# Designing a nanobody against an archaeal nucleotidyltransferase domain

The target is an archaeal polymerase beta nucleotidyltransferase domain-containing protein.

Target sequence: MIKKDLMQKIGQIVGSYPEVLAAYVFGSFLEKDDFRDIDVALLLSGNPTSYQAVKLAMHIGSDLDLKLHIGRDFDVRILNNAHPEFQYEVVKTGVAVYSRSDRDRFDWEAEVISTYLDLKEMYDYYDREYLARA

Starting nanobody, numbered sequentially along the chain: EVQLQESGGGLVQAGGSLRLSCAASGRTFSINAMGWFRQAPGKEREFVAEIPVYGGTTYYADSVKGRFTISRDNAKNTVYLQMNSLKPEDTAVYYCAAFAQYRGPKIYWGQGTQVTVSS

The predicted pose of the binder on its target:
């Protein structure tokens, strides 16, 4: 199966879940022909707890395995309340395969970038302070 | 991958306090959201509290809001549940949980610690 066709099918499957606002493929799948796993990141509606998010990720990963049956594991991760560095990685390096609303997704991506850049400035400050004291 | 061990349970009178601890082994504690659940006899396991990986909002079940506080100490790989103003209905086995997403989503559970609140 060609990667473009696989990404389209991933988008169709994950987009069938009403909780899913957007989905991305990222990681080595995009960069290499010899990838191990297919990394999928989901943005969910509402304010899910981490418990709810992880349970849904487990279910959707199993559904992808069942429907696509491509001999690779799907590694599904939830973007809601994830570490800002991970959210930024997905926004910068991933490919959107599903979007319920392009406008809402773009607004969310802008917030991710802004949050990450603010936080990176803070982390760089504390790292300099730590190293200066060593 | 993650192993969780609860401690701090016991018998306490209504109105009393207990602090539960959950020590995590393995190297992935700091990248997981952590939580507490409880299961009373004959009932399903229920959510109590959750603390995020980073900077986010703690969550509490309505039945424990204002009485219980979840916290974490990443240097000690430990999550805590401070339980104040305990009621007999808080009697349950309390389970620590880790909500992992690195290398696939998975929920890790501890063995549980018994909390008994007498009237």
């Amino acid at each position: 199966m060609i990667k473009k066709d696989l990404m389209q099918k991933i988008g169709q499957i994950v987009g069938s879940y009403p909780e899913v606002l957007a989905a991305y493929v990222f990681g080595s799948f995009l960069e290499k022909d010899d990838f191990r796993d297919i990394d999928v990141a989901l943005l969910l509606s509402g304010n899910p707890t981490s418990y709810q998010a992880v349970k849904l990720a487990m279910h959707i990963g199993s559904d992808l395995d069942l429907k696509l049956h491509i001999g690779r594991d799907f590694d599904v991760r939830i973007l809601n309340n994830a570490h800002p560095e991970f959210q930024y990685e997905v926004v910068k390096t991933g490919v959107a395969v599903y979007s319920r609303s392009d406008r809402d997704r773009f607004d969310w991506e802008a917030e991710v970038i802004s949050t990450y850049l603010d936080l990176k400035e803070m982390y760089d400050y504390y790292d300099r302070e730590y190293l200066a004291r060593a | 991958e993650v192993q969780l061990q609860e401690s701090g349970g016991g018998l306490v009178q209504a109105g009393g306090s207990l602090r539960l601890s959950c020590a995590a082994s393995g190297r992935t504690f700091s990248i997981n959201a952590m939580g507490w659940f409880r299961q009373a006899p004959g009932k399903e396991r229920e959510f109590v509290a959750e603390i995020p990986v980073y900077g986010g909002t703690t969550y509490y079940a309505d039945s424990v809001k204002g009485r219980f506080t979840i916290s974490r100490d990443n240097a000690k790989n430990t999550v805590y549940l401070q339980m104040n103003s305990l009621k007999p209905e808080d009697t349950a086995v309390y389970y620590c949980a880790a909500f992992a997403q690195y290398r696939g989503p998975k929920i890790y559970w501890g063995q549980g610690t018994q909390v008994t609140v007498s009237s």

All structures and binding effects here are a prediction model's presumably reasonable guesses, not measurements.

## Trial 1

Q: What do P52T and G55N in CDR2, with I107M in CDR3, do to the starting nanobody?

A: The modelled interface improves, and all three are kept. Binder P52 and G55 had no steady contacts, whereas T52 packs against target N81 and N55 hydrogen-bonds to it. M107, like the isoleucine, rests on the target's helical Y51 and V54. Engaging N81 may help, though no substitution is tested alone.

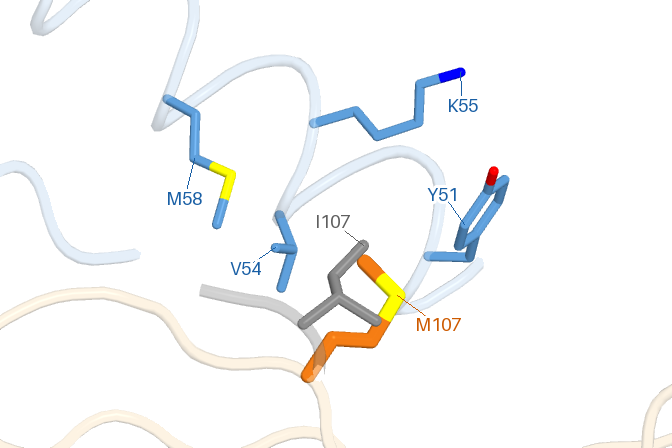
I107M beside target Y51, V54, K55 and M58, with the old side chain gray, the new one orange and target residues blue. These views use one predicted model apiece and draw its polar contacts as dashes; the description keeps to bonds found in a majority of the models.

## Trial 2

Q: How does the best design so far respond to T52Y, Y54I and Q101D?

A: The predicted loss is large, so all three are dropped. The variant cannot be placed reliably, leaving the cause unclear. Previously, binder T52 touched target N81, Y54 touched target P84, and Q101 lay against the target's R77–I78 strand, hydrogen-bonding to the I78 backbone.

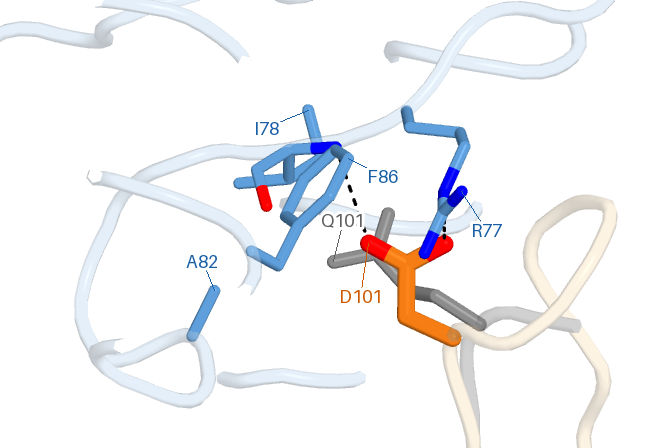
Q101D with target R77, I78, A82 and F86.

## Trial 3

Q: What follows from Y54F in CDR2 and Q101E in CDR3?

A: This is a poorer predicted binder and is discarded. Binder F54 extends its packing from target P84 to A82 and H83. E101 forms a salt bridge with target R77, but loses the I78 backbone hydrogen bond and approaches the negative target D75. That repulsion may outweigh the new contacts.

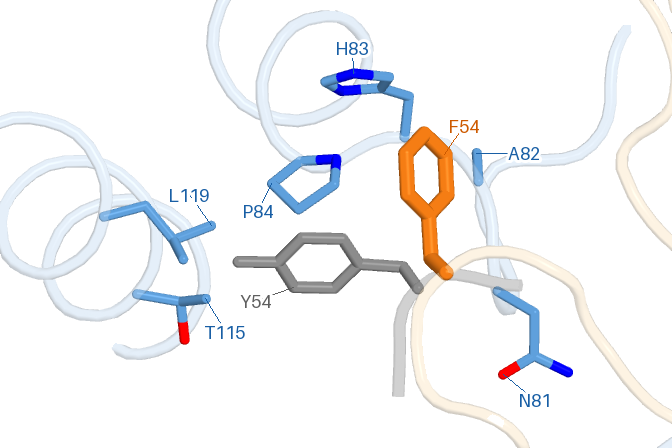
Y54F with target A82, H83, P84 and nearby residues.

## Trial 4

Q: What happens with E50D and Y59F, both in CDR2?

A: Predicted binding is about the same, and neither is adopted. Binder D50 still touches target T49 and S50, trading a hydrogen bond to the S50 side chain for one to the Y51 backbone. F59 packs against target T49, which the tyrosine only grazed. Either acid seems able to accept backbone hydrogen bonds here.

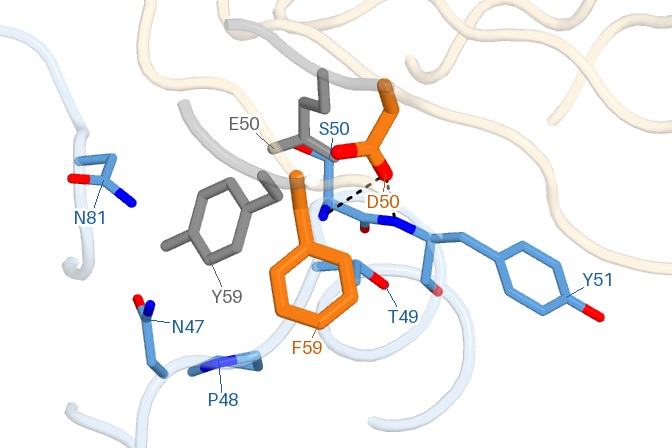
E50D and Y59F with target N47 through Y51, and N81.

## Trial 5

Q: What is the effect of F29D in CDR1?

A: The modelled interface is essentially unchanged, so F29 stays. The phenylalanine had no steady contact, and binder D29 hydrogen-bonds to target H83 through its own backbone. The side chain probably matters little.

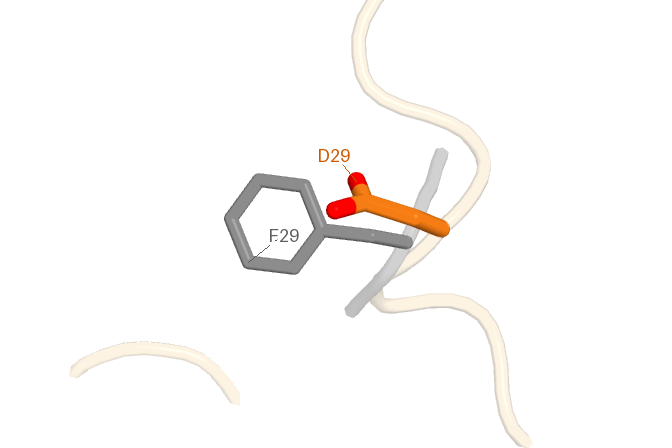
F29D, with no target residue close enough to draw.

## Trial 6

Q: How do E50T, N55P and F99L fare together?

A: The predicted effect is strongly negative, and the set is rejected. No dependable binding geometry emerges. Binder E50 had hydrogen-bonded to target S50, N55 had bonded to target N81, and F99 had covered target S50, Y51 and V54. Threonine may be too short, and proline lacks asparagine's amide, but the causes cannot be separated.

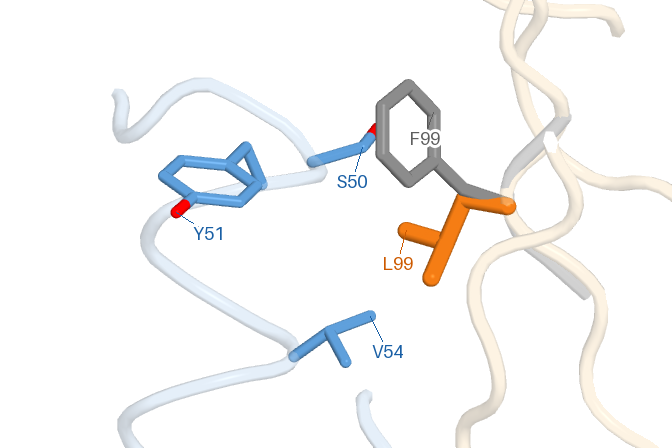
F99L overlaid on the earlier design's pose, with target S50, Y51 and V54.

## Trial 7

Q: What comes of F99V and R103H in CDR3?

A: There is no clear predicted change, and neither is kept. Binder V99 still touches target S50 and V54 but no longer reaches Y51. H103, like the arginine, only brushes target D75. Position 99 apparently does not require a ring.

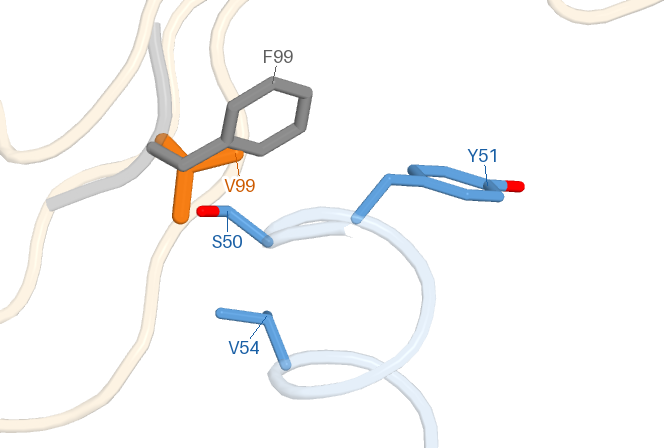
F99V with target S50, Y51 and V54.

## Trial 8

Q: What if N32Y, Q101W and R103Y are introduced?

A: The modelled interface deteriorates sharply, so none is retained. Binder N32 and R103 had only skimmed the target, while Q101 had packed against target R77 and I78. Three bulky rings may crowd the interface, but the variant's position is too uncertain to tell.

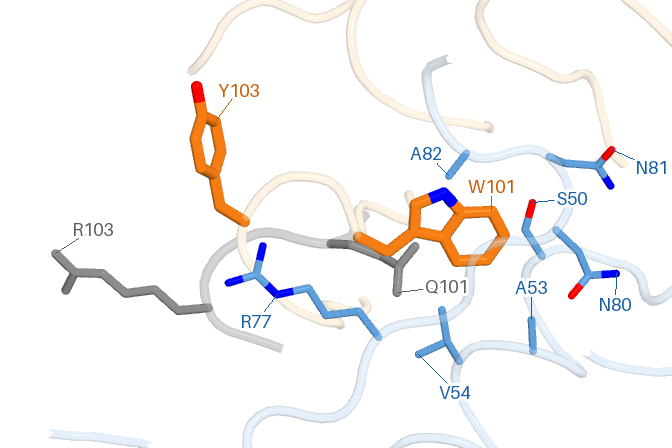
Q101W and R103Y with target V54, R77, N81 and nearby residues.

## Trial 9

Q: What results from Y54M in CDR2 and M107Y in CDR3?

A: A much poorer predicted binder results, and it is set aside. Binder M54 still touches target P84. Y107 keeps target Y51 and V54, and adds packing with S50 and a hydrogen bond to the Y51 backbone. These contacts do not explain the loss.

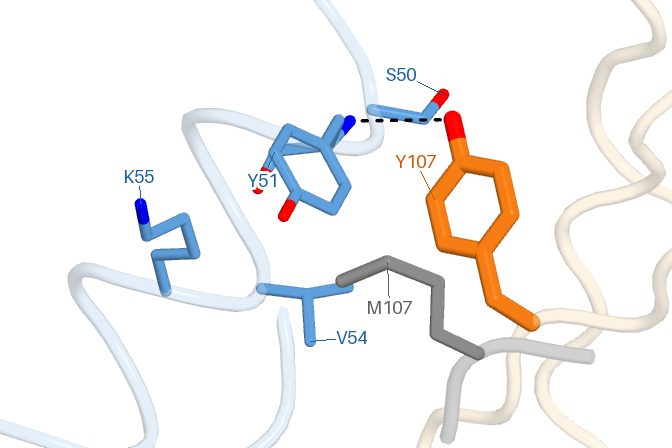
M107Y with target S50, Y51, V54 and K55.

## Trial 10

Q: What does P105L in CDR3 do by itself?

A: It brings a predicted gain and joins the best design so far. Binder P105 lay against target V54 and A57, whereas L105 spans V54 in the helix and I78 in the strand. Binder Q101 also gains a hydrogen bond to target R77. Leucine may suit this hydrophobic patch, or removing proline may let the loop settle.

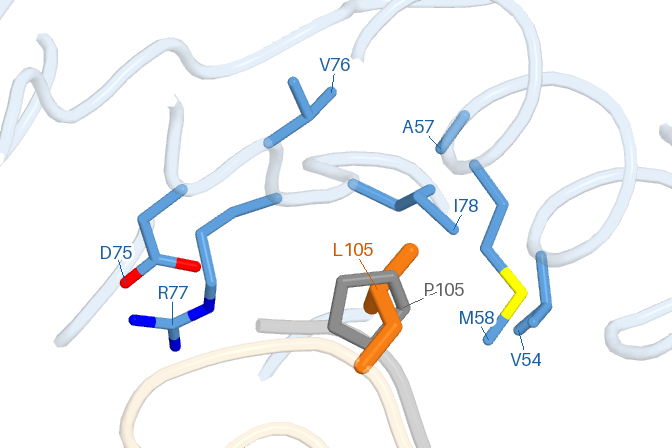
P105L with target V54, A57, I78 and nearby residues.

## Trial 11

Q: How does the design respond to N32D in CDR1 and Y59M in CDR2?

A: The predicted effect is positive, and both carry forward. Binder position 32 makes only glancing contact before and after. In the preceding model, binder Y59 packed along target N47, P48 and T49 and hydrogen-bonded to N47, P48 and N81. M59 keeps the packing without those bonds. Flexible methionine may fit this loop well, but the contacts do not reveal which substitution helps.

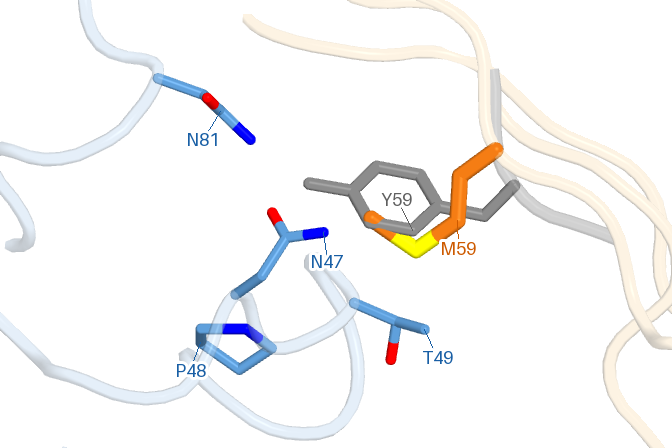
Y59M with target N47, P48, T49 and N81.

## Trial 12

Q: What is the outcome of E50T, T52L and L105W?

A: A large predicted loss rules them out. The variant finds no trustworthy placement. Binder E50 had bonded to target S50, T52 had touched target N81, and L105 had bridged target V54 and I78. E50T now appears in two large losses, which casts suspicion on it without isolating it.

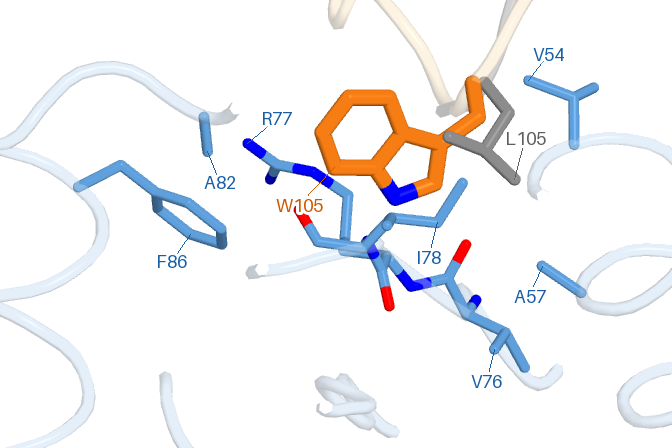
L105W overlaid on the earlier design's pose, with target V54, I78 and nearby residues.

## Trial 13

Q: What happens when Y54W is paired with Q101D?

A: The pair yields a better predicted binder, and both are kept. Binder W54 covers target H83 as well as P84. D101 gives up glutamine's hydrogen bonds and I78 contact but forms a salt bridge with target R77, while binder T52 loses contact with N81.

Unlike the longer glutamate in trial 3, aspartate shows no close approach to target D75, which may explain the difference. Q101D also appeared in trial 2, so its companions or the surrounding sequence probably caused that loss.

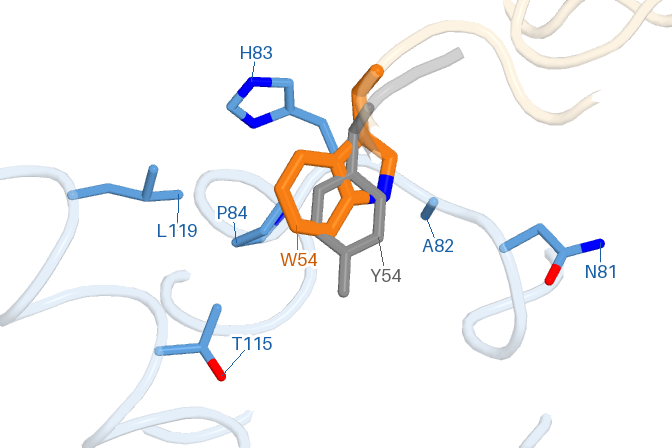
Y54W with target H83, P84, L119 and nearby residues.

## Trial 14

Q: What do M59Y and D101N do?

A: The modelled interface deteriorates greatly, so M59 and D101 remain. Binder Y59 hydrogen-bonds to target N81 but loses methionine's packing along N47, P48 and T49. Neutral N101 holds target R77 by a hydrogen bond in place of the salt bridge. Either change could be costly.

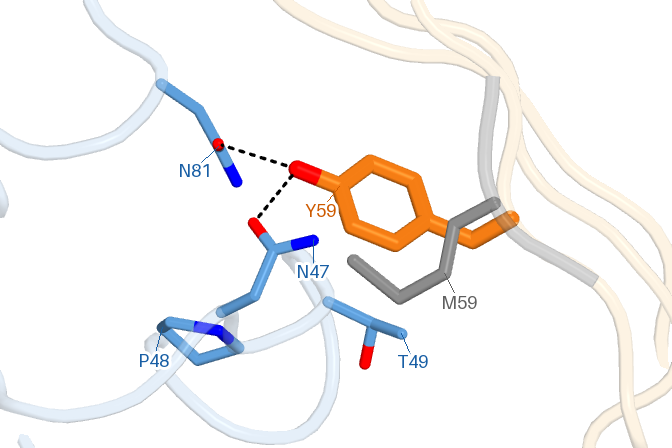
M59Y with target N47, P48, T49 and N81.

## Trial 15

Q: What is the effect of L105A in CDR3?

A: Predicted binding hardly moves, and leucine stays. Binder L105 touched target V54 and R77. A105 keeps V54 and adds a backbone-to-backbone hydrogen bond with target V76. That bond may offset the lost packing, or trial 10's gain may owe more to removing proline than to adding bulk.

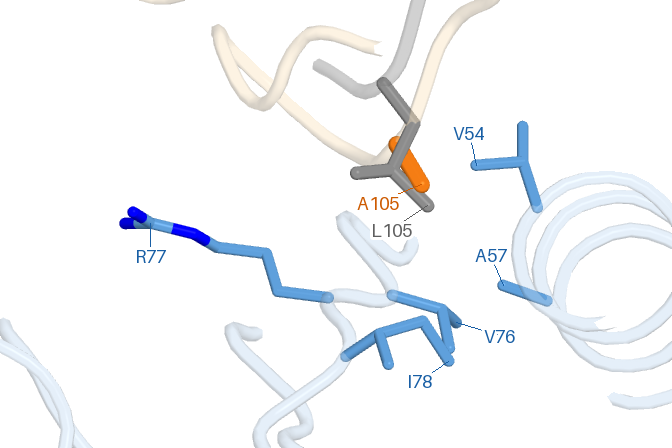
L105A with target V54, A57, V76, R77 and I78.

## What this target wants

The best design overall comes from trial 13 and carries N32D, P52T, Y54W, G55N, Y59M, Q101D, P105L and I107M. It is a far better predicted binder than the start, with a confidently modelled interface.

Final nanobody: EVQLQESGGGLVQAGGSLRLSCAASGRTFSIDAMGWFRQAPGKEREFVAEITVWNGTTMYADSVKGRFTISRDNAKNTVYLQMNSLKPEDTAVYYCAAFADYRGLKMYWGQGTQVTVSS

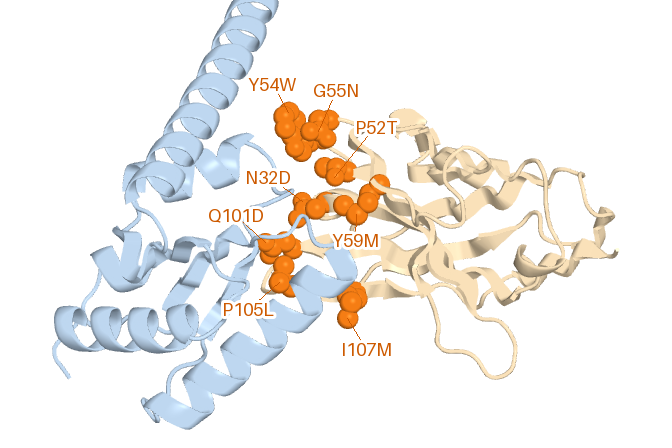
The final complex, with the target pale blue, the binder pale orange and side chains that differ from the start as orange spheres.

The predictions favor hydrophobic cover for target Y51 and V54. Binder F37, F99, M107 and W109 surround Y51, while L105 and M107 meet V54. Smaller side chains are tolerated at 99 and 105, with valine and alanine respectively.

Around this core, they favor an acid at binder 50 to hydrogen-bond near target S50, and methionine at 59 along target N47–T49, with F47 also touching T49. Tryptophan at 54 against target H83 and P84 is favored together with aspartate at 101 opposite target R77.

The predictions argue against threonine at binder 50, bulky residues at 52, nonaromatic residues at 54, tyrosine at 107, and an acid at 101 long enough to approach target D75. These cautions are tentative, because each comes from combined substitutions.